# Designing a minibinder for an Anaerovibrio isomerase

How does a small protein grip a surface where arginine-rich loops, acidic side chains and greasy patches lie side by side? Burying a charge costs it its water, so a binder must cover nonpolar surface while leaving polar groups with partners. That is the problem posed by N-(5'-phosphoribosyl)anthranilate isomerase from Anaerovibrio.

Target sequence: MARVKICGIRDMEAARAARSADFMGFIMSDRFRRYCPPDIVKHICSTVQGPRKVGVFVDQPINEVNEIAEYCGFDMVQLHGHESVEYAEKIERTIIKAFRYGEDFSLEGAEAYPAEYILIDSYSKATVGGSGISFKWREAASTIKQLKKPYIIAGGISAETLQEAIKIFDPYGIDASGSMEIEGRKSPELIRKFLSAAGKKVVET

Starting 81-residue binder: RRRRRRLSLYLQARRRNKLSKFEAPIVFLDAYLNMEDDDDDDEYDYSYLDDESTRTPEGRKARRAEQAAEMFEQFLEIIAQ

Predicted starting complex, target first:
Amino acid sequence: MARVKICGIRDMEAARAARSADFMGFIMSDRFRRYCPPDIVKHICSTVQGPRKVGVFVDQPINEVNEIAEYCGFDMVQLHGHESVEYAEKIERTIIKAFRYGEDFSLEGAEAYPAEYILIDSYSKATVGGSGISFKWREAASTIKQLKKPYIIAGGISAETLQEAIKIFDPYGIDASGSMEIEGRKSPELIRKFLSAAGKKVVET
Amino acid sequence: RRRRRRLSLYLQARRRNKLSKFEAPIVFLDAYLNMEDDDDDDEYDYSYLDDESTRTPEGRKARRAEQAAEMFEQFLEIIAQ
Repeated sequence: MARVKICGIRDMEAARAARSADFMGFIMSDRFRRYCPPDIVKHICSTVQGPRKVGVFVDQPINEVNEIAEYCGFDMVQLHGHESVEYAEKIERTIIKAFRYGEDFSLEGAEAYPAEYILIDSYSKATVGGSGISFKWREAASTIKQLKKPYIIAGGISAETLQEAIKIFDPYGIDASGSMEIEGRKSPELIRKFLSAAGKKVVET
Repeated sequence: RRRRRRLSLYLQARRRNKLSKFEAPIVFLDAYLNMEDDDDDDEYDYSYLDDESTRTPEGRKARRAEQAAEMFEQFLEIIAQ
């Protein structure tokens, strides 16, 4: 059974709805709209039990990453920028390293990176014609499935598509964010729908 | 980036307890609302973290204003505990 990561959590209501996920992600770079301030994130992490807590960073100073991770209580950090091998060696938490398929992802680079988990954005512009998303996924899967490291598939995954993504990629996990938003805000109901479609227990309270 | 340093300074100041629990959210929100955009030509696709509506300076400023109200309510809830 694939692990489930819900990313871009920015308030307690969304976090509670996501309690049955395996991972809960928080965007710690203020240049992006899914950003959540550290004091709010710390409150969420100290209150909501169940998911492992993942801080998502983009090319931020190493000491800032380690300090924010300690402050918020993250179990893991996700490095989503151009962070080098040498940079990653100084991170004090379990690492998820993100790559963009068709941009910076390669089997050799991902295998050599000092991260326990690899996250692959299958492609961000999967605005598809016809059955294009499934075709693009099958094309990418022929390479991605050769990874020895556990890999998490992101990019365009919704309650309606997650089972197909799991079938195609046979991944360690799946990651989703935007498909559970209404007008830029996470919807607890859409989170529950996603988790139910993934075979997770739905938490109403 | 200078935006990141500002946020780091806010976090560091709060950790050093230089601001009261009532002052810190106000200082943070002011900094967030007034942050300058980077003219970063990073070629990576960051749609995982953002969407196209915030690709312009005007779109980002509007989004920050909307989100600041949400942040303010959450800061108040934290303070009340």

All structures and effects here are a model's predictions, plausible but untested. Each variant is compared with the parent, the best design so far.

## S8→M and N17→G

Binder S8, in the first helix, hydrogen-bonds to target E64, while loop residue N17 has no lasting contact. How do these mutations alter the interaction?

It is predicted to diminish. M8 rests against E64 without the hydrogen bond, and binder E70 loses its salt bridge to target R185. Those losses or a looser glycine loop may be responsible.

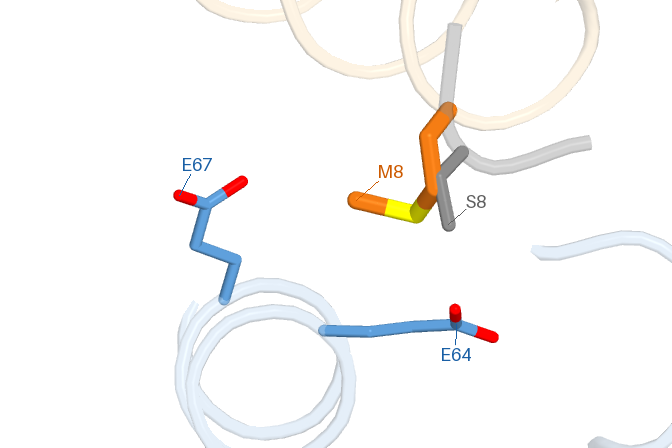
S8→M near target E64 and E67, with the old side chain gray, the new one orange and target residues blue. Only one of the repeated predictions is pictured each time, with dashes for its possible hydrogen bonds; only those that persist from model to model count as bonds in the text.

## R15→F, F28→I, L49→M and R63→L

Binder R15 is free, F28 meets target Y35 and P37, and R63 meets R33. Binder loop residue L49 nestles against I27, F32 and H80 and pairs backbones with R34. Does binding get worse or better?

Much worse, most likely. I28 keeps only P37 and M49 only F32, while L63 adds target G184. Unseating the loop is a plausible cause, though no mutation is isolated.

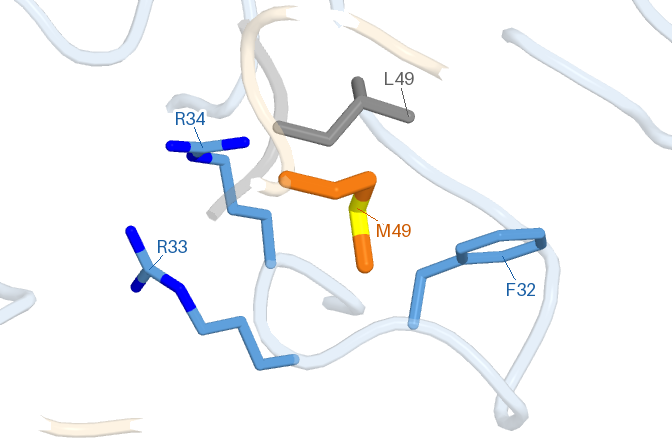
L49→M near target F32, R33 and R34, with the old binder overlaid on the new pose.

## S8→M, R14→N, M35→Q and Q67→N

Binder S8 bonds to target E64, R14 grazes Y71 and M35 covers D30. In the third helix, Q67 touches target R10 and bonds to the R33 backbone. Would this variant bind less well than the parent?

Yes, the model suggests. M8 again rests on E64, and Q35 nearly leaves D30. N14 bonds to target D39 and Y71, and N67 to R10 and R33, but binder Y44 and D45 lose bonds to target D104 and E103, perhaps offsetting those gains.

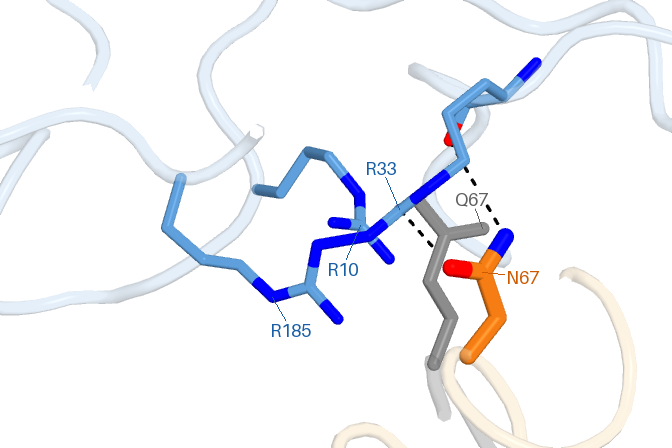
Q67→N near target R10, R33 and R185.

## S8→M, D51→P, R63→M and F75→L

Binder S8 bonds to target E64, loop residue D51 forms a salt bridge with R33, R63 lies against that same arginine, and F75 covers P37 and I40. Might this variant be expected to bind more poorly?

No, it should bind better, and it becomes the parent. M8 now spans target E64, E67 and I68, P51 meets R34, M63 covers F32 and R33, and L75 keeps I40. Binder D50 takes over the salt bridge. Removing a positive charge beside R33 may help, but R63→L appeared in a losing variant, as did S8→M, so the credit belongs to the combination.

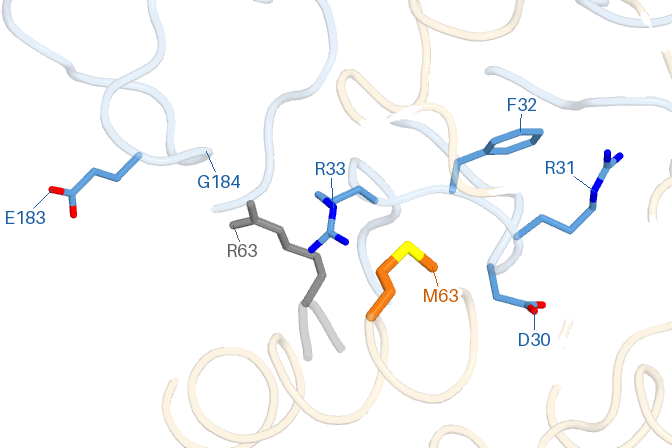
R63→M near target R31, F32 and R33.

## Y44→L and Q74→N

Binder Y44 lies against target H82 and R100 and bonds to D104. Q74 bonds to the target's R10 backbone and touches D11 and I40. Is the binder improved by these mutations?

It appears not; predicted binding worsens. L44 retains only H82, and N74 just brushes I40. Leucine has no hydroxyl, and asparagine is probably too short to reach the backbone.

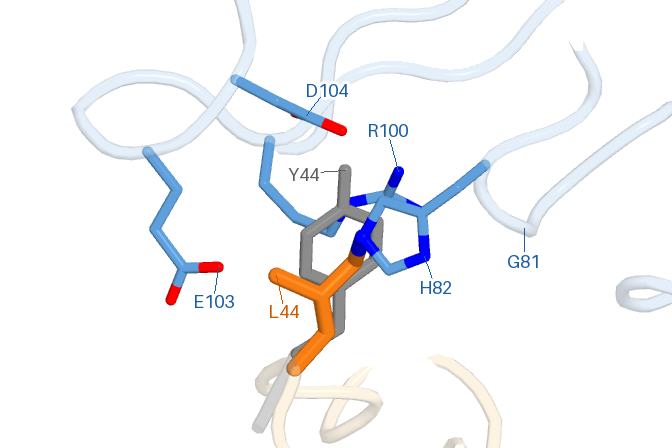
Y44→L near target H82, R100 and D104.

## R15→N and E43→D

Binder R15 now rests on target Y71, and loop residue E43 skims E103. How does shortening both alter the interaction?

The model predicts a weaker one. Both contacts persist, while the binder's Q81 loses a bond to target H43. The local contacts do not explain the decline.

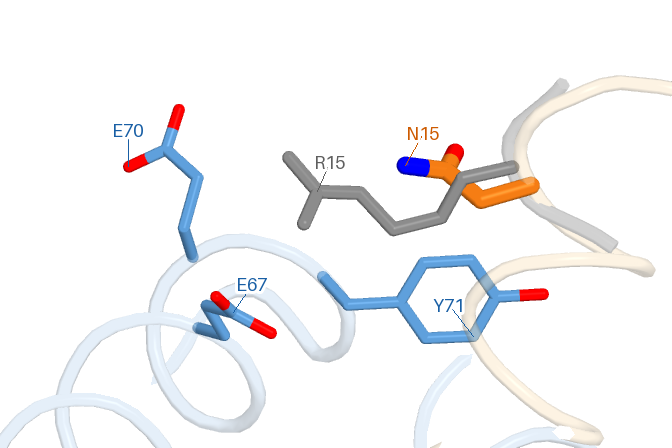
R15→N near target E67, E70 and Y71.

## D37→Q and D42→P

In the binder's acidic loop, D37 has no steady partner, while D42 bonds to target H82 near the like-charged D59. Does binding get worse or better?

Worse, most likely. Q37 stays free, and P42 only grazes target R31. Binder D40 loses its salt bridge to R31, and Y44 releases R100 and D104. Proline cannot replace the carboxylate's bond and may bend the loop unfavorably.

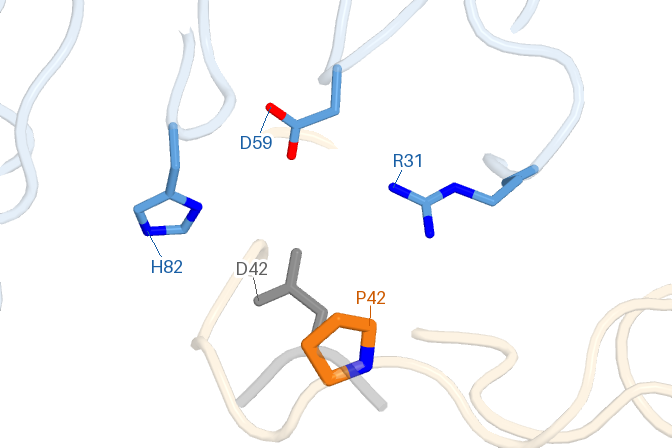
D42→P near target R31, D59 and H82.

## Y46→Q and Y48→Q

Binder Y46 contacts target F32, V58 and H80. Y48 reaches into a pocket lined by C7, H80 and A154, bonding to K5, Q78 and D175. Would this variant bind less well than the parent?

Yes, far less well, by prediction. Q46 keeps only F32, and Q48 holds only D175 and its backbone bond to target R34. Glutamine can hydrogen-bond but probably cannot fill the space of an aromatic ring.

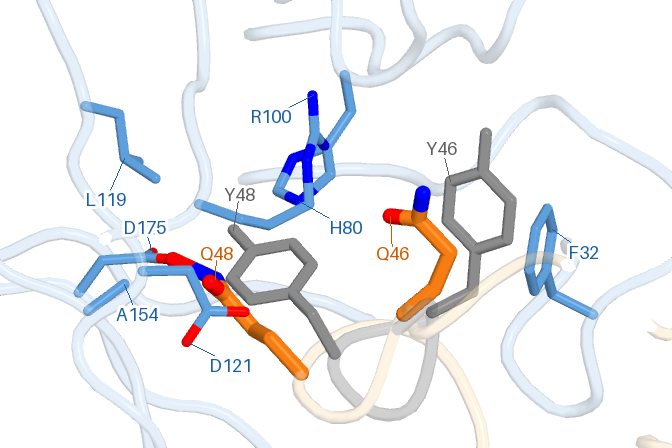
Y46→Q and Y48→Q near target F32, H80, A154 and D175.

## Y10→K and M63→K

Binder Y10 bonds to target D39, and M63 covers F32 and R33. Might these lysines be expected to weaken binding?

Yes, far poorer binding is expected. The model cannot place this variant reliably, so its contacts are unknown. A positive charge beside target R33 could be unwelcome, though the starting design accommodated arginine there.

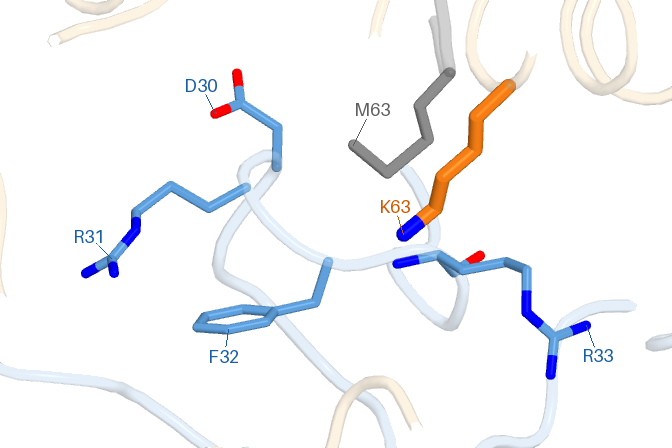
M63→K near target R31, F32 and R33.

## D45→T and S47→T

Binder D45 and S47 make backbone hydrogen bonds to target E103 and R34, respectively. Is the binder improved by threonines here?

Apparently not; computed binding worsens. Both bonds vanish, leaving T45 free and T47 faintly touching target Y123 and S124. Threonine's branch close to the backbone may disfavor the loop's bound shape.

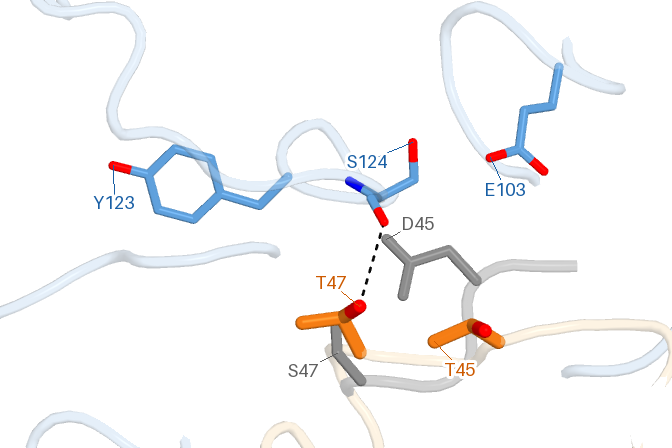
D45→T and S47→T near target E103, Y123 and S124.

## T54→D and Q67→D

Binder T54 grazes target R33, while Q67 bonds to R10 and the R33 backbone. How do aspartates alter the interaction?

It is predicted to diminish sharply. D54 finds no partner. D67 forms salt bridges with both arginines but gives up the backbone bond, and binder D50 and E52 lose interactions with R33. The added acid may simply compete for an arginine that was already satisfied.

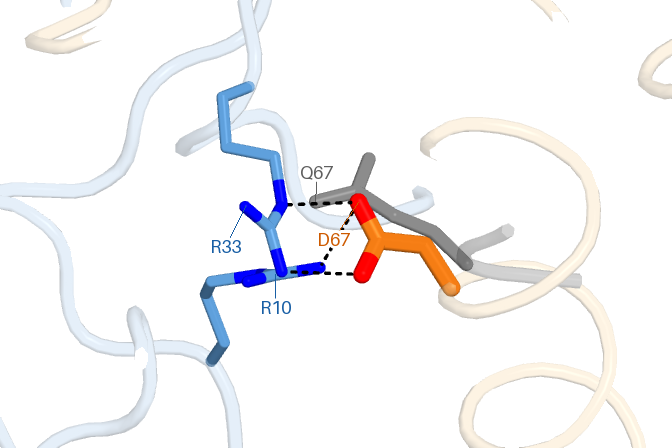
Q67→D near target R10 and R33.

## E70→D and M71→F

In the third helix, binder E70 pairs with target R185 but sits near the acidic D11, and M71 covers Y35 and P37. Does binding get worse or better?

Better, most likely, and this variant becomes the parent. D70 keeps the salt bridge without crowding D11, and F71 extends the nonpolar contact to target I40. Binder R15 also gains a salt bridge to target E67. Reduced repulsion and a better-covered patch may both contribute.

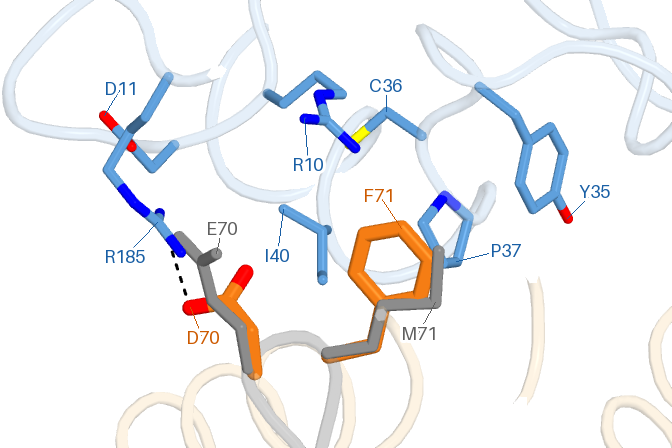
E70→D and M71→F near target D11, Y35, P37, I40 and R185.

## D45→L and L49→I

Binder D45 makes a backbone bond to target E103, despite their like charges. L49 contacts I27, F32 and H80 and pairs with the R34 backbone. Would this variant bind less well than the parent?

Yes, in the model. L45 moves onto target F32, V58 and H80, while I49 retains only a glancing touch of R34. The loop appears to shift, perhaps drawn toward that greasy surface by the new leucine.

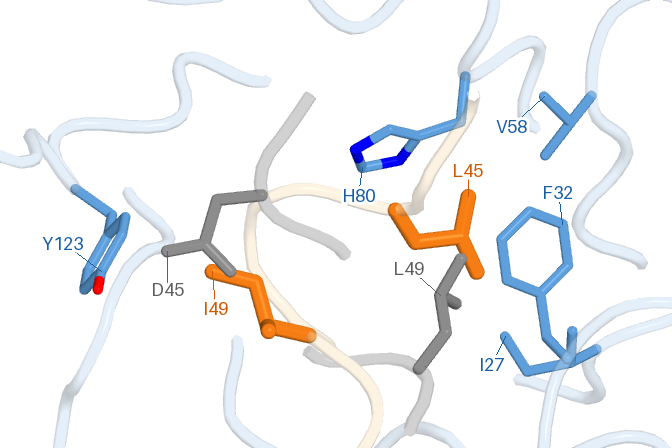
D45→L and L49→I near target I27, F32, V58 and H80, with the old binder overlaid on the new pose.

## R15→I and Q74→Y

Binder R15 pairs with target E67 and rests on Y71. Q74 bonds to the R10 backbone beside D11 and I40. Might this variant be expected to bind more poorly?

Yes, much more poorly, with no trustworthy bound structure emerging. Isoleucine cannot form the salt bridge and tyrosine may be too bulky, but neither idea can be checked against contacts.

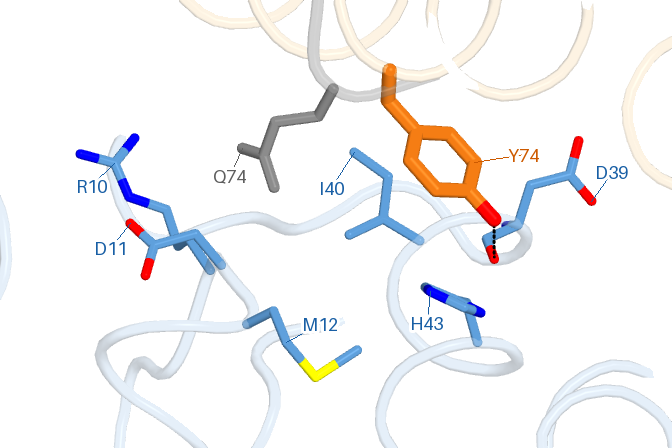
Q74→Y near target R10, D11 and I40.

## Y44→S and F71→M

Binder Y44 spans target H82, R100 and D104, and F71 covers Y35, P37 and I40. Is the binder improved by these mutations?

It seems not; predicted binding falls. S44 bonds to target H82 and E103 but loses the ring's broad contact, and M71 lets go of I40. Both positions seem to favor aromatic bulk.

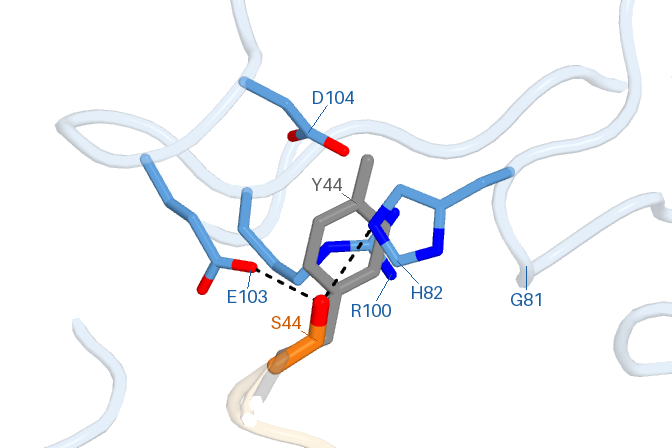
Y44→S near target H82, R100, E103 and D104.

## L11→F, R14→M, F28→W and Y32→N

In the first helix, binder L11 meets target I68 and Y71, and R14 pairs with D39. In the second, F28 and Y32 touch target P37 and Y35. How do these mutations alter the interaction?

It is predicted to weaken greatly. None of the new residues holds a contact, and binder M8 leaves target E64. Larger rings and a lost salt bridge may dislodge both helices.

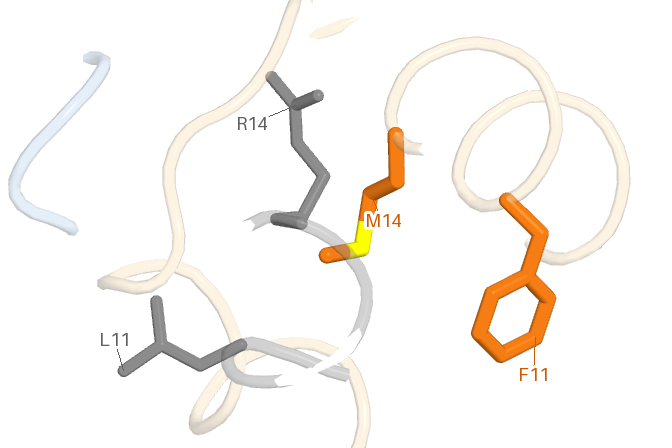
L11→F and R14→M, with the old binder overlaid on the new pose and no target residue close enough to draw.

## Q12→N and L75→K

Binder Q12 skims target E67, and L75 rests on I40. Does binding get worse or better?

Far worse, most likely. N12 changes little, and K75 keeps I40 while gaining a salt bridge to target D39. However, binder L11 and R15 lose contact with target I68 and E67. A charge in this nonpolar patch may disturb how the helices sit.

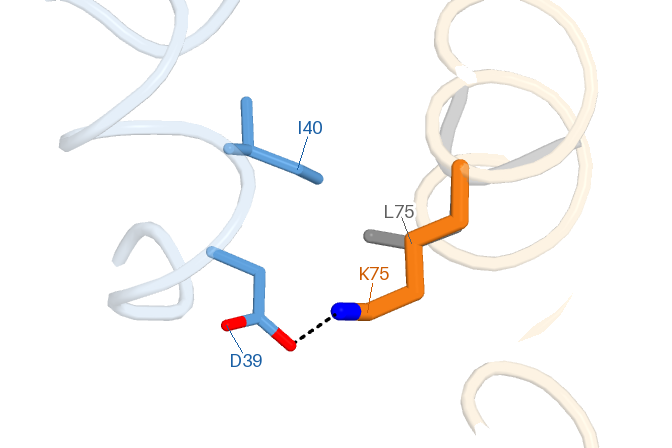
L75→K near target D39 and I40.

## What does this target want?

The best design carries S8→M, D51→P, R63→M, E70→D, M71→F and F75→L. It is predicted to bind far better than the start, with a confidently modelled interface.

Final sequence: RRRRRRLMLYLQARRRNKLSKFEAPIVFLDAYLNMEDDDDDDEYDYSYLDPESTRTPEGRKAMRAEQAADFFEQLLEIIAQ

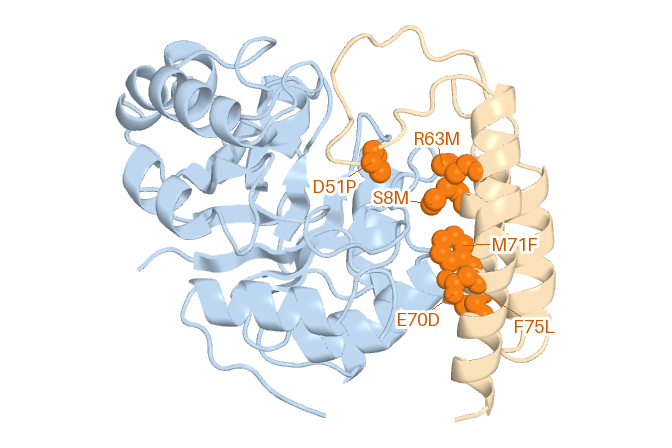
The final complex, with the target pale blue, the binder pale orange and mutated side chains as orange spheres.

Although the mutations were tested only in groups, the predictions favor a binder loop with tyrosines at 44, 46 and 48, the last reaching target K5, Q78 and D175. Leucine at 49 fits against target I27, F32 and H80, and D45, S47 and L49 supply backbone bonds.

In the binder's third helix, they favor methionine at 63, glutamines at 67 and 74 to reach the target's backbone, and a short acid at 70 facing target R185. Phenylalanine at 71 and leucine at 75 cover the target's patch around I40. In the first helix, M8 and L11 cover target I68, while R14 and R15 pair with target D39 and E67.

The predictions disfavor stripping the loop's rings, placing proline or threonine in its binding stretch from 42 to 47, putting lysine at 63 or 75, and adding more acid around target R33. A new salt bridge is no sure gain when existing contacts are lost along with it.